User: Which surface of ferritin from Prevotella brunnea does this minibinder cover?

Target: MNISKKMQDAFNKQIIAEFWSSNLYMGMAFWLRQHGWRGFSDWMYRQSQEERGHALDMASYVLSRGGEVKMTAIENVPADWKGPEDIFEATFKHEQEVTSLINKLADVADEEKDRASQNFIAKYIDEQVEEESSVSEILDLFRQLPDHAISFIEKRLETQK

Starting binder: GMSDEEIRRKNRVLMLLAEDMSDEDREDVMDFAANYYGESPEDERKIKRVMRDYFADYDRRQQ

Predicted complex (target, then binder):
């Protein structure tokens, strides 16, 4: 049952990273709303809630394994953007960074021979494949459409909810 | 004038983007496409016809 200190510490780092992601996406959502992009804003706010959910799920898992969860500071979250495409480019880069972090978390579980953690982490590996793909598809629309059609990308995201 | 094939090629991304939109939102996309790519009233009509045919075919496949 008991989670190792090393595995617990790795999860705690990941929990903070997931909350950092949530704050990043929430800030993006507010920026988009302030600049008249309600559809992009709503999409990004939902992403923020999903990242928060990931953090809470990981925290619950650590607690279920007899571990401790320690909330620390969230710092240096970017707040200035050039526009919707800039935001989605930053989101894609950030999701790639999160994928790297999840892979490192999985490496710790392998090193610790913690099969329960290996199984728990596997769903987040799958989630990252979907996250990168989703954002990449949105970026492809920005790159393939004229600037005057950007609002239709926004409308598309509203219908997908 | 523009051929149907040329219209489909130039508007592929817009048609894919609008597949699941409402009829009203699809009309906005078609109006945009006709205005942006159409070089004559004839081209504008062709663009809208090609896109409407695309959406009708898509809707039938979803039934």
């Amino acid at each position: 049952m008991n989670i190792s200190k090393k595995m617990q510490d790795a999860f705690n780092k990941q929990i903070i990273a997931e909350f950092w992601s949530s704050n990043l996406y929430m800030g993006m959502a507010f920026w988009l709303r302030q600049h008249g992009w309600r559809g992009f804003s709503d999409w990004m706010y939902r992403q923020s809630q999903e990242e928060r959910g990931h953090a809470l799920d990981m925290a619950s898992y650590v607690l279920s394994r007899g571990g401790e969860v320690k909330m620390t500071a969230i710092e240096n979250v970017p707040a200035d953007w050039k526009g919707p495409e800039d935001i989605f480019e930053a989101t894609f880069k950030h999701e790639q960074e999160v994928t790297s972090l999840i892979n490192k978390l999985a490496d710790v579980a392998d090193e610790e021979k913690d099969r329960a953690s290996q199984n728990f982490i596997a769903k987040y590996i799958d989630e990252q494949v979907e996250e990168e793909s989703s954002v990449s598809e949105i970026l492809d629309l920005f790159r393939q459409l004229p600037d005057h059609a950007i609002s239709f990308i926004e409308k598309r995201l509203e219908t997908q909810k | 004038g523009m051929s149907d094939e040329e219209i489909r090629r130039k508007n592929r991304v817009l048609m894919l983007l609008a597949e699941d939109m409402s009829d009203e939102d699809r009309e906005d996309v078609m109006d945009f496409a006709a205005n942006y790519y159409g070089e004559s009233p004839e081209d504008e009509r062709k663009i809208k016809r090609v896109m409407r045919d695309y959406f009708a075919d898509y809707d039938r496949r979803q039934q």

Reply: It covers a mostly helical stretch from L141 to T159, including hydrophobic L145, P146 and F152 and positively charged K155 and R156. All structures and effects here are computed predictions, judged at the interface, rather than measurements. Each step is compared with the reference, the best design so far.

User: The first edit is L16->R, where the binder's helix 1 grazes the target's R156. What happens?

Reply: It ranks better and becomes the reference. R16 only brushes the target's Q144, so contacts don't explain the gain.

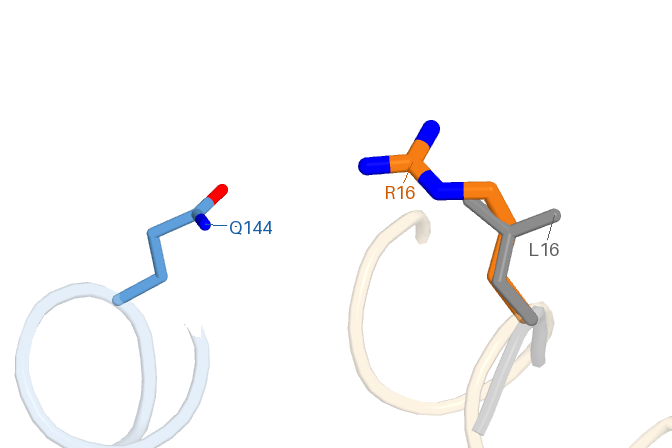
L16->R near the target's Q144, with the old side chain gray, the new one orange and target residues blue. Throughout, dashed lines are the polar contacts of just the one model drawn; the discussion ignores those that don't recur across predictions.

User: And M21->F + S40->D, both in binder loops? M21 rests on the target's K155 and R156; S40 has no lasting contact.

Reply: The pair scores above the reference and is kept. F21 holds the same partners, D40 stays clear, and binder L17 gains a backbone hydrogen bond to R156. The ring may suit those long target side chains, though neither edit is tested alone.

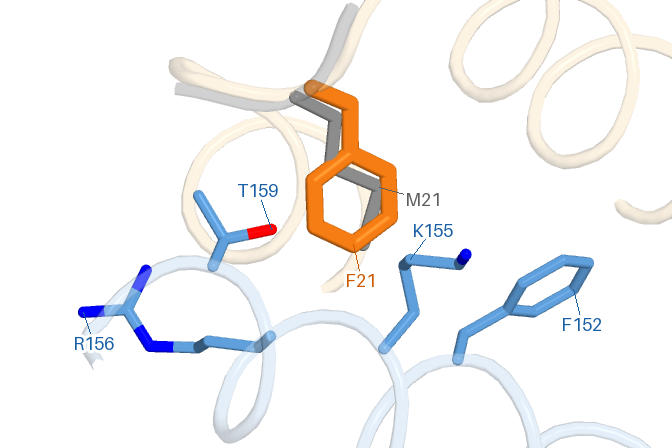
M21->F with the target's F152, K155 and R156.

User: What about V13->I + L14->M + F21->N + Y37->H? V13 meets the target's Q144 and L145, L14 meets L145, F21 covers K155 and R156, and Y37 skims P146.

Reply: This ranks far worse, with no reliable placement of the binder. Losing the ring at 21 could contribute, but the edits can't be separated.

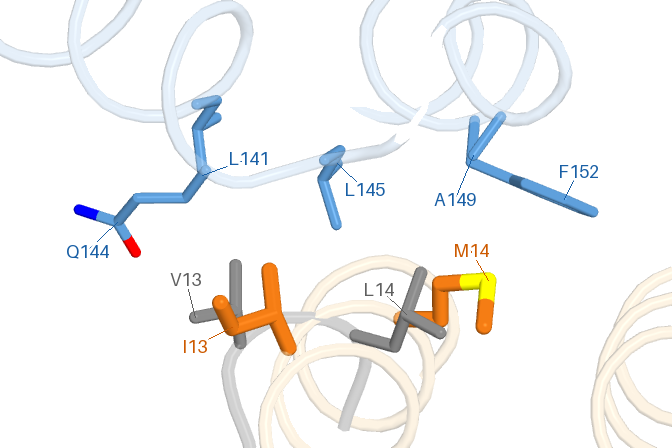
V13->I + L14->M near the target's Q144 and L145.

User: Take V13->M + F21->E, changing the contacts with Q144, L145, K155 and R156.

Reply: A much weaker binder is expected, and its pose is uncertain. Glutamate could pair with those positive charges, but perhaps packing matters more, or methionine fits poorly at 13.

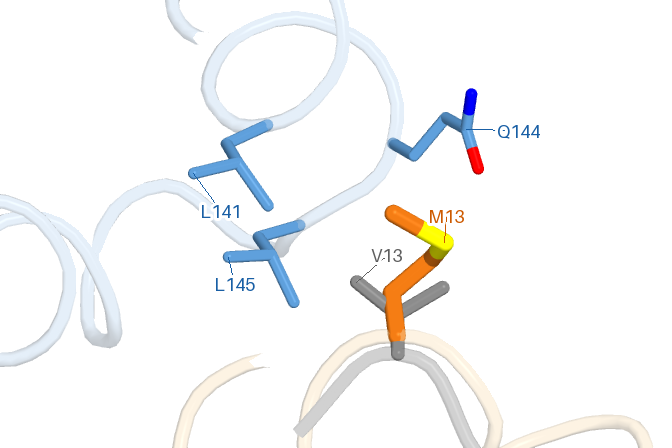
V13->M beside the target's L141, Q144 and L145.

User: F32, in the binder's helix 2, lies against the target's P146, H148, A149 and F152. How does F32->M do?

Reply: It scores below the reference. M32 loses P146, although binder F21 now reaches F152. A broad ring probably spans this patch better than a flexible chain.

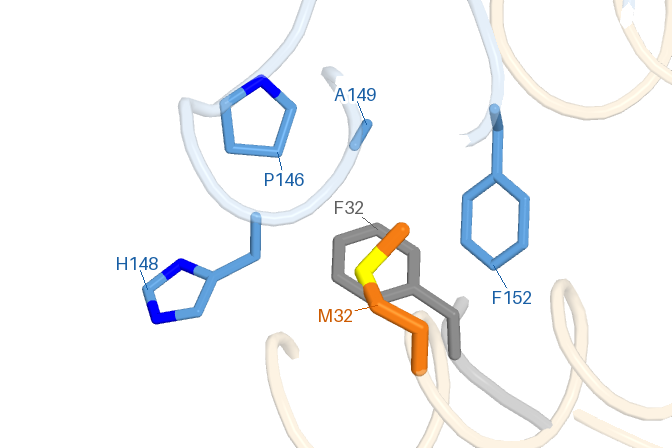
F32->M with the target's P146, H148, A149 and F152.

User: Next is V13->H + L14->I + R16->D + V29->F. V13 and L14 share the target's L145, R16 now grazes R156, and V29 sits on F152.

Reply: The design ranks far worse. H13 keeps Q144 but loses L145, and binder L17 loses I153. I14 and F29 retain their partners, F21 reaches F152, and D16 makes a backbone hydrogen bond to R156. Disturbed hydrophobic packing may outweigh those additions.

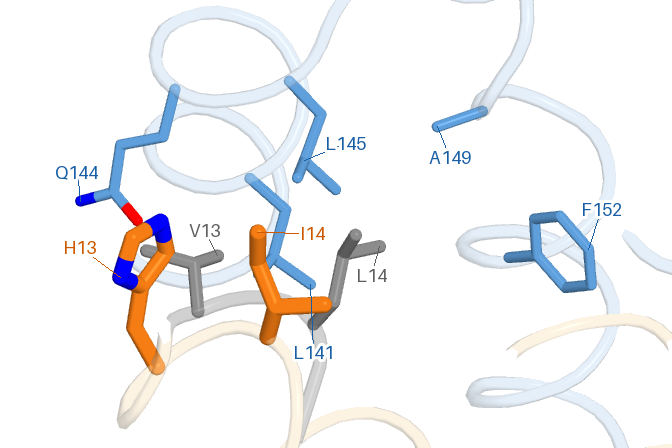
V13->H + L14->I near the target's Q144 and L145.

User: Consider L14->R + L17->N + F32->Y + Y36->L. L17 nestles among the target's L141, F152, I153 and R156; the others cover L145, P146 and the patch running to F152.

Reply: It scores far below the reference and has no dependable pose. Polar replacements for both leucines plausibly suit this oily surface poorly, though none of the edits is isolated.

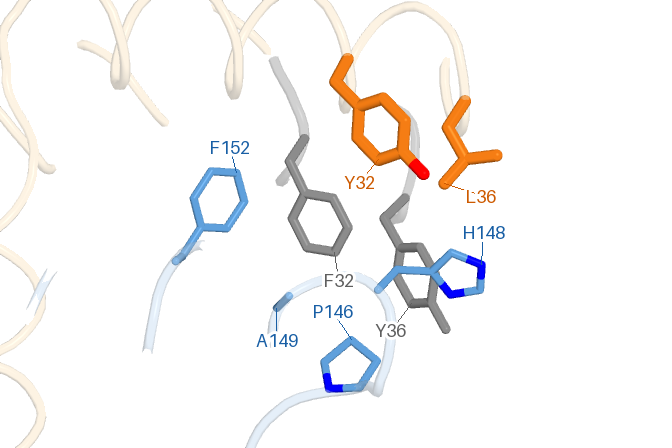
F32->Y + Y36->L overlaid on the reference pose, by the target's P146, H148 and F152.

User: What does D57->E do, at a helix 3 position without steady target contact?

Reply: It ranks about level, so the reference stays. E57 also sits clear of the target and keeps the charge.

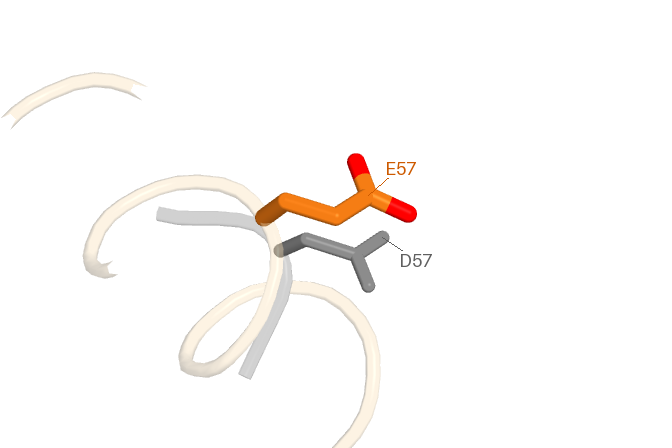
D57->E, with no target residue close enough to draw.

User: And V13->L + D20->Y + F21->Y + Y36->T? On the target, V13 touches Q144 and L145, D20 skims T159, F21 covers K155 and R156, and Y36 meets P146.

Reply: The prediction is a much weaker binder, without a trustworthy pose. Several packing residues change shape together, leaving the cause open.

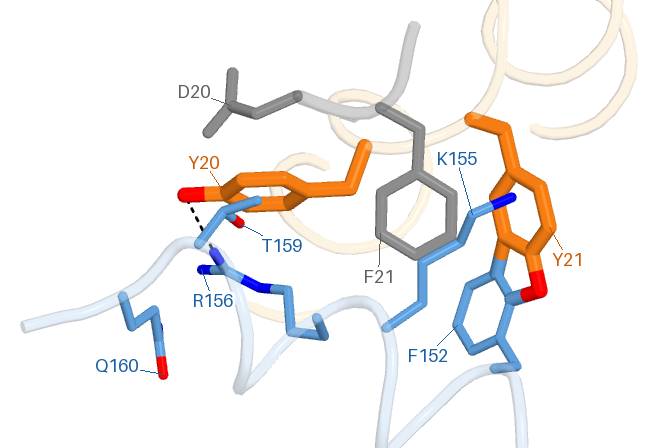
D20->Y + F21->Y near the target's K155, R156 and T159.

User: How about R16->K + F32->I? R16 brushes the target's R156, while F32 spans P146 to F152.

Reply: That ranks far worse. K16 has no steady contact, and I32 loses P146 and A149, while F21 picks up F152. As with methionine, the missing ring is a likely cause, though K16 may contribute.

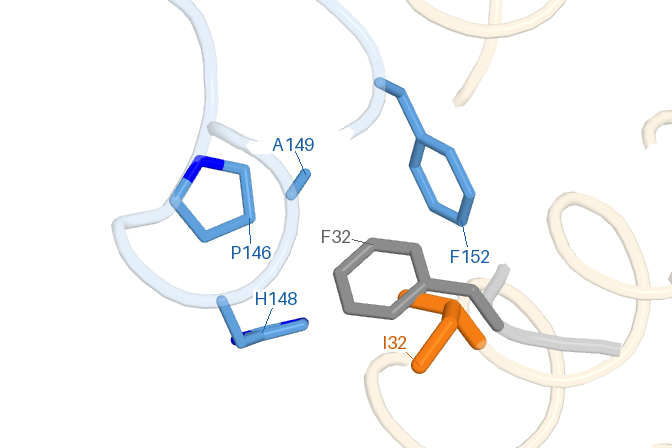
F32->I with the target's P146, H148, A149 and F152.

User: Then N11->T + R16->E + K46->A + V50->I. Only R16 touches the target, lightly, at R156.

Reply: This is expected to be a stronger binder and becomes the reference. E16 forms a backbone hydrogen bond to R156; the others remain out of contact. Negative charge may suit this neighborhood, but D16 makes that bond in a much poorer design, and the distant edits could help the fold.

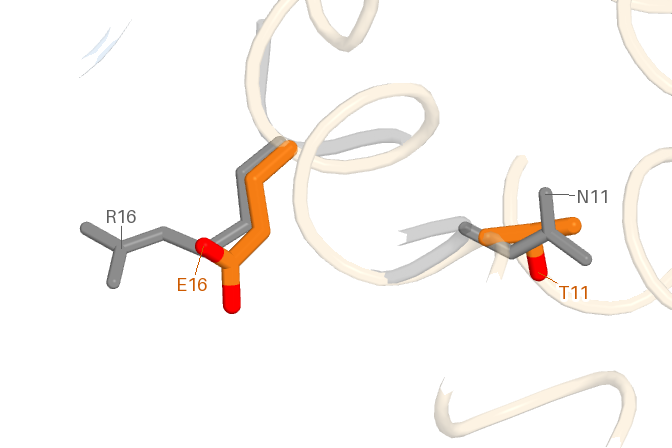
R16->E + N11->T, with no target residue near enough to show.

User: What follows from E16->Q + V29->R? E16 has that bond to R156, and V29 rests on the target's F152.

Reply: The score falls far below the reference, and the binder's placement is unclear. A long, positive arginine may fit badly near F152 and K155, though losing the charge at 16 could also matter.

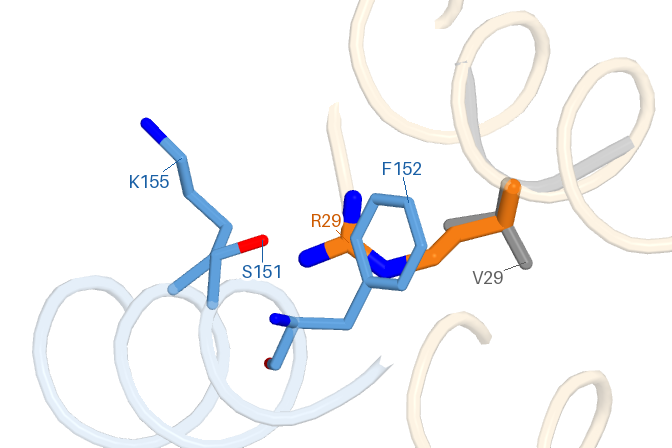
V29->R overlaid on the reference pose, near the target's F152 and K155.

User: Take L17->A + D28->L. L17 contacts the target's L141, F152, I153 and R156; D28 just reaches F152.

Reply: It ranks far worse, with no convincing pose. Alanine probably leaves a gap where leucine sits, although D28->L may share the blame.

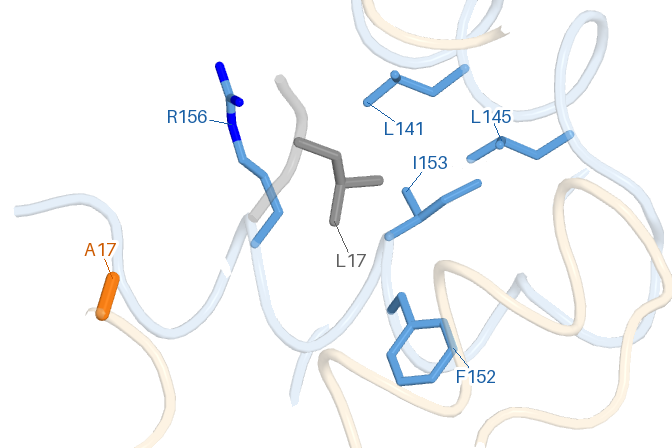
L17->A overlaid on the reference pose, among the target's L141, F152, I153 and R156.

User: And R12->F + L14->M? R12 has no stable contact, and L14 leans on the target's L145.

Reply: A weaker binder is expected. M14 keeps L145 and adds P146, while F12 stays clear. The contacts don't explain the decline.

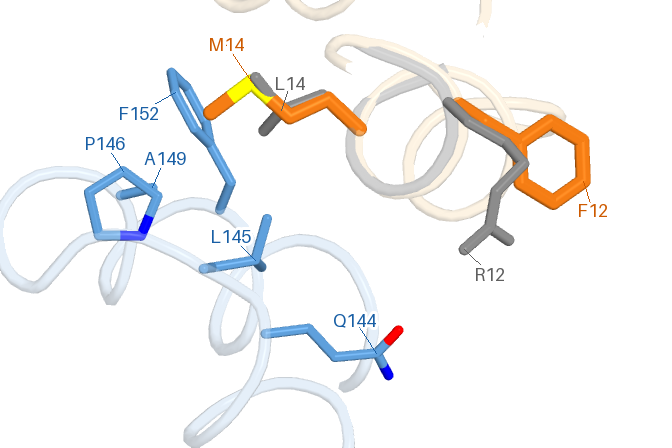
R12->F + L14->M near the target's L145 and P146.

User: What about V29->A alone, against the target's F152?

Reply: It scores far below the reference. A29 still touches F152, and binder L14, F21 and D28 now pack there too, but L14 leaves L145 and L17 loses its hydrogen bond. Valine's bulk seemingly keeps the surrounding contacts aligned.

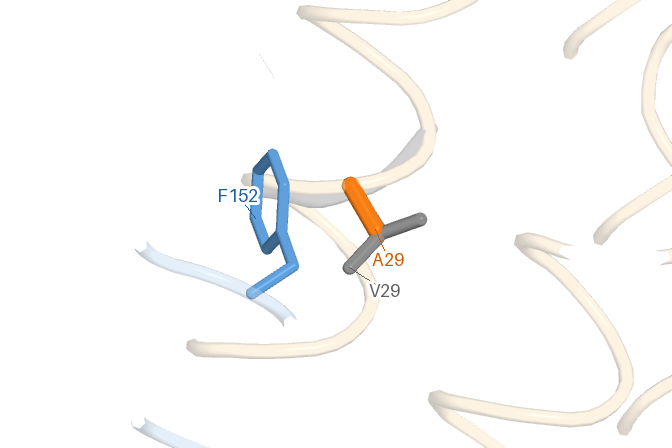
V29->A beside the target's F152.

User: Consider R12->A + L17->E + F21->Y + Y37->M. R12 is out of contact, L17 sits among L141, F152, I153 and R156, F21 covers K155 and R156, and Y37 grazes P146.

Reply: This ranks far worse and yields no reliable pose. Burying a charge at 17 is a plausible cause, though unproven amid the other edits.

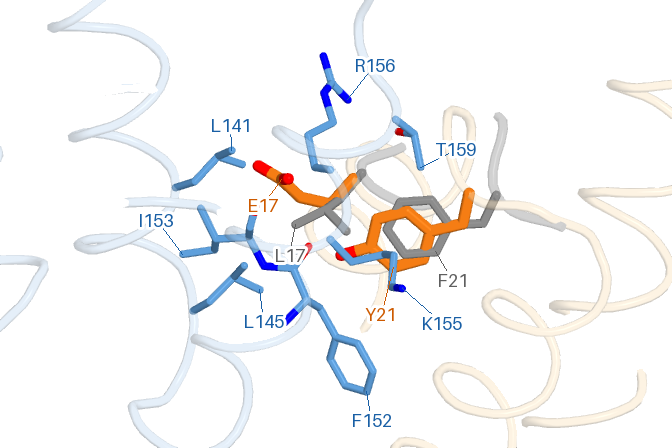
L17->E + F21->Y overlaid on the reference pose, by the target's F152, I153, K155 and R156.

User: Which design comes out best, and what does this target want?

Reply: The best carries N11->T + L16->E + M21->F + S40->D + K46->A + V50->I. It ranks far better than the start, with a confidently predicted interface.

Final binder: GMSDEEIRRKTRVLMELAEDFSDEDREDVMDFAANYYGEDPEDERAIKRIMRDYFADYDRRQQ

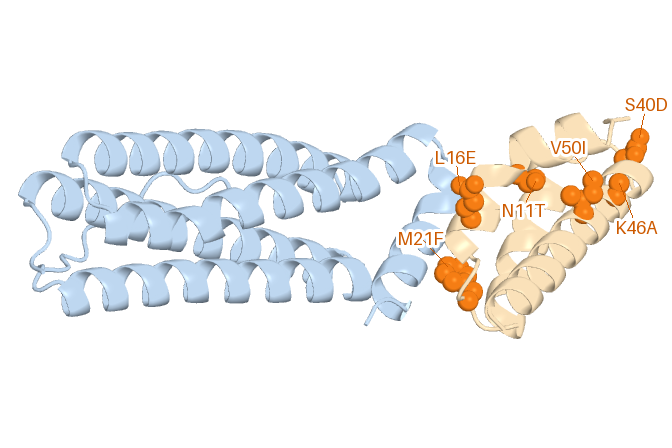
The final complex, target pale blue and binder pale orange, with changed side chains as orange spheres.

The predictions favor hydrophobic side chains of the right shape. Single edits support the binder's F32, a ring spanning the target's P146 to F152, and V29, whose bulk meets F152. Grouped edits suggest keeping V13 and L14 on L145, L17 among L141, F152 and I153, F21 on K155 and R156, and Y36 on P146. Binder D25 retains its salt bridge to K155 but is never varied, and E16 fits near R156 without being clearly required.

Avoid shrinking 29, removing the ring at 32 and, more tentatively, putting small or polar residues at 17 or polar ones at 21. Extra contacts alone don't ensure a better prediction.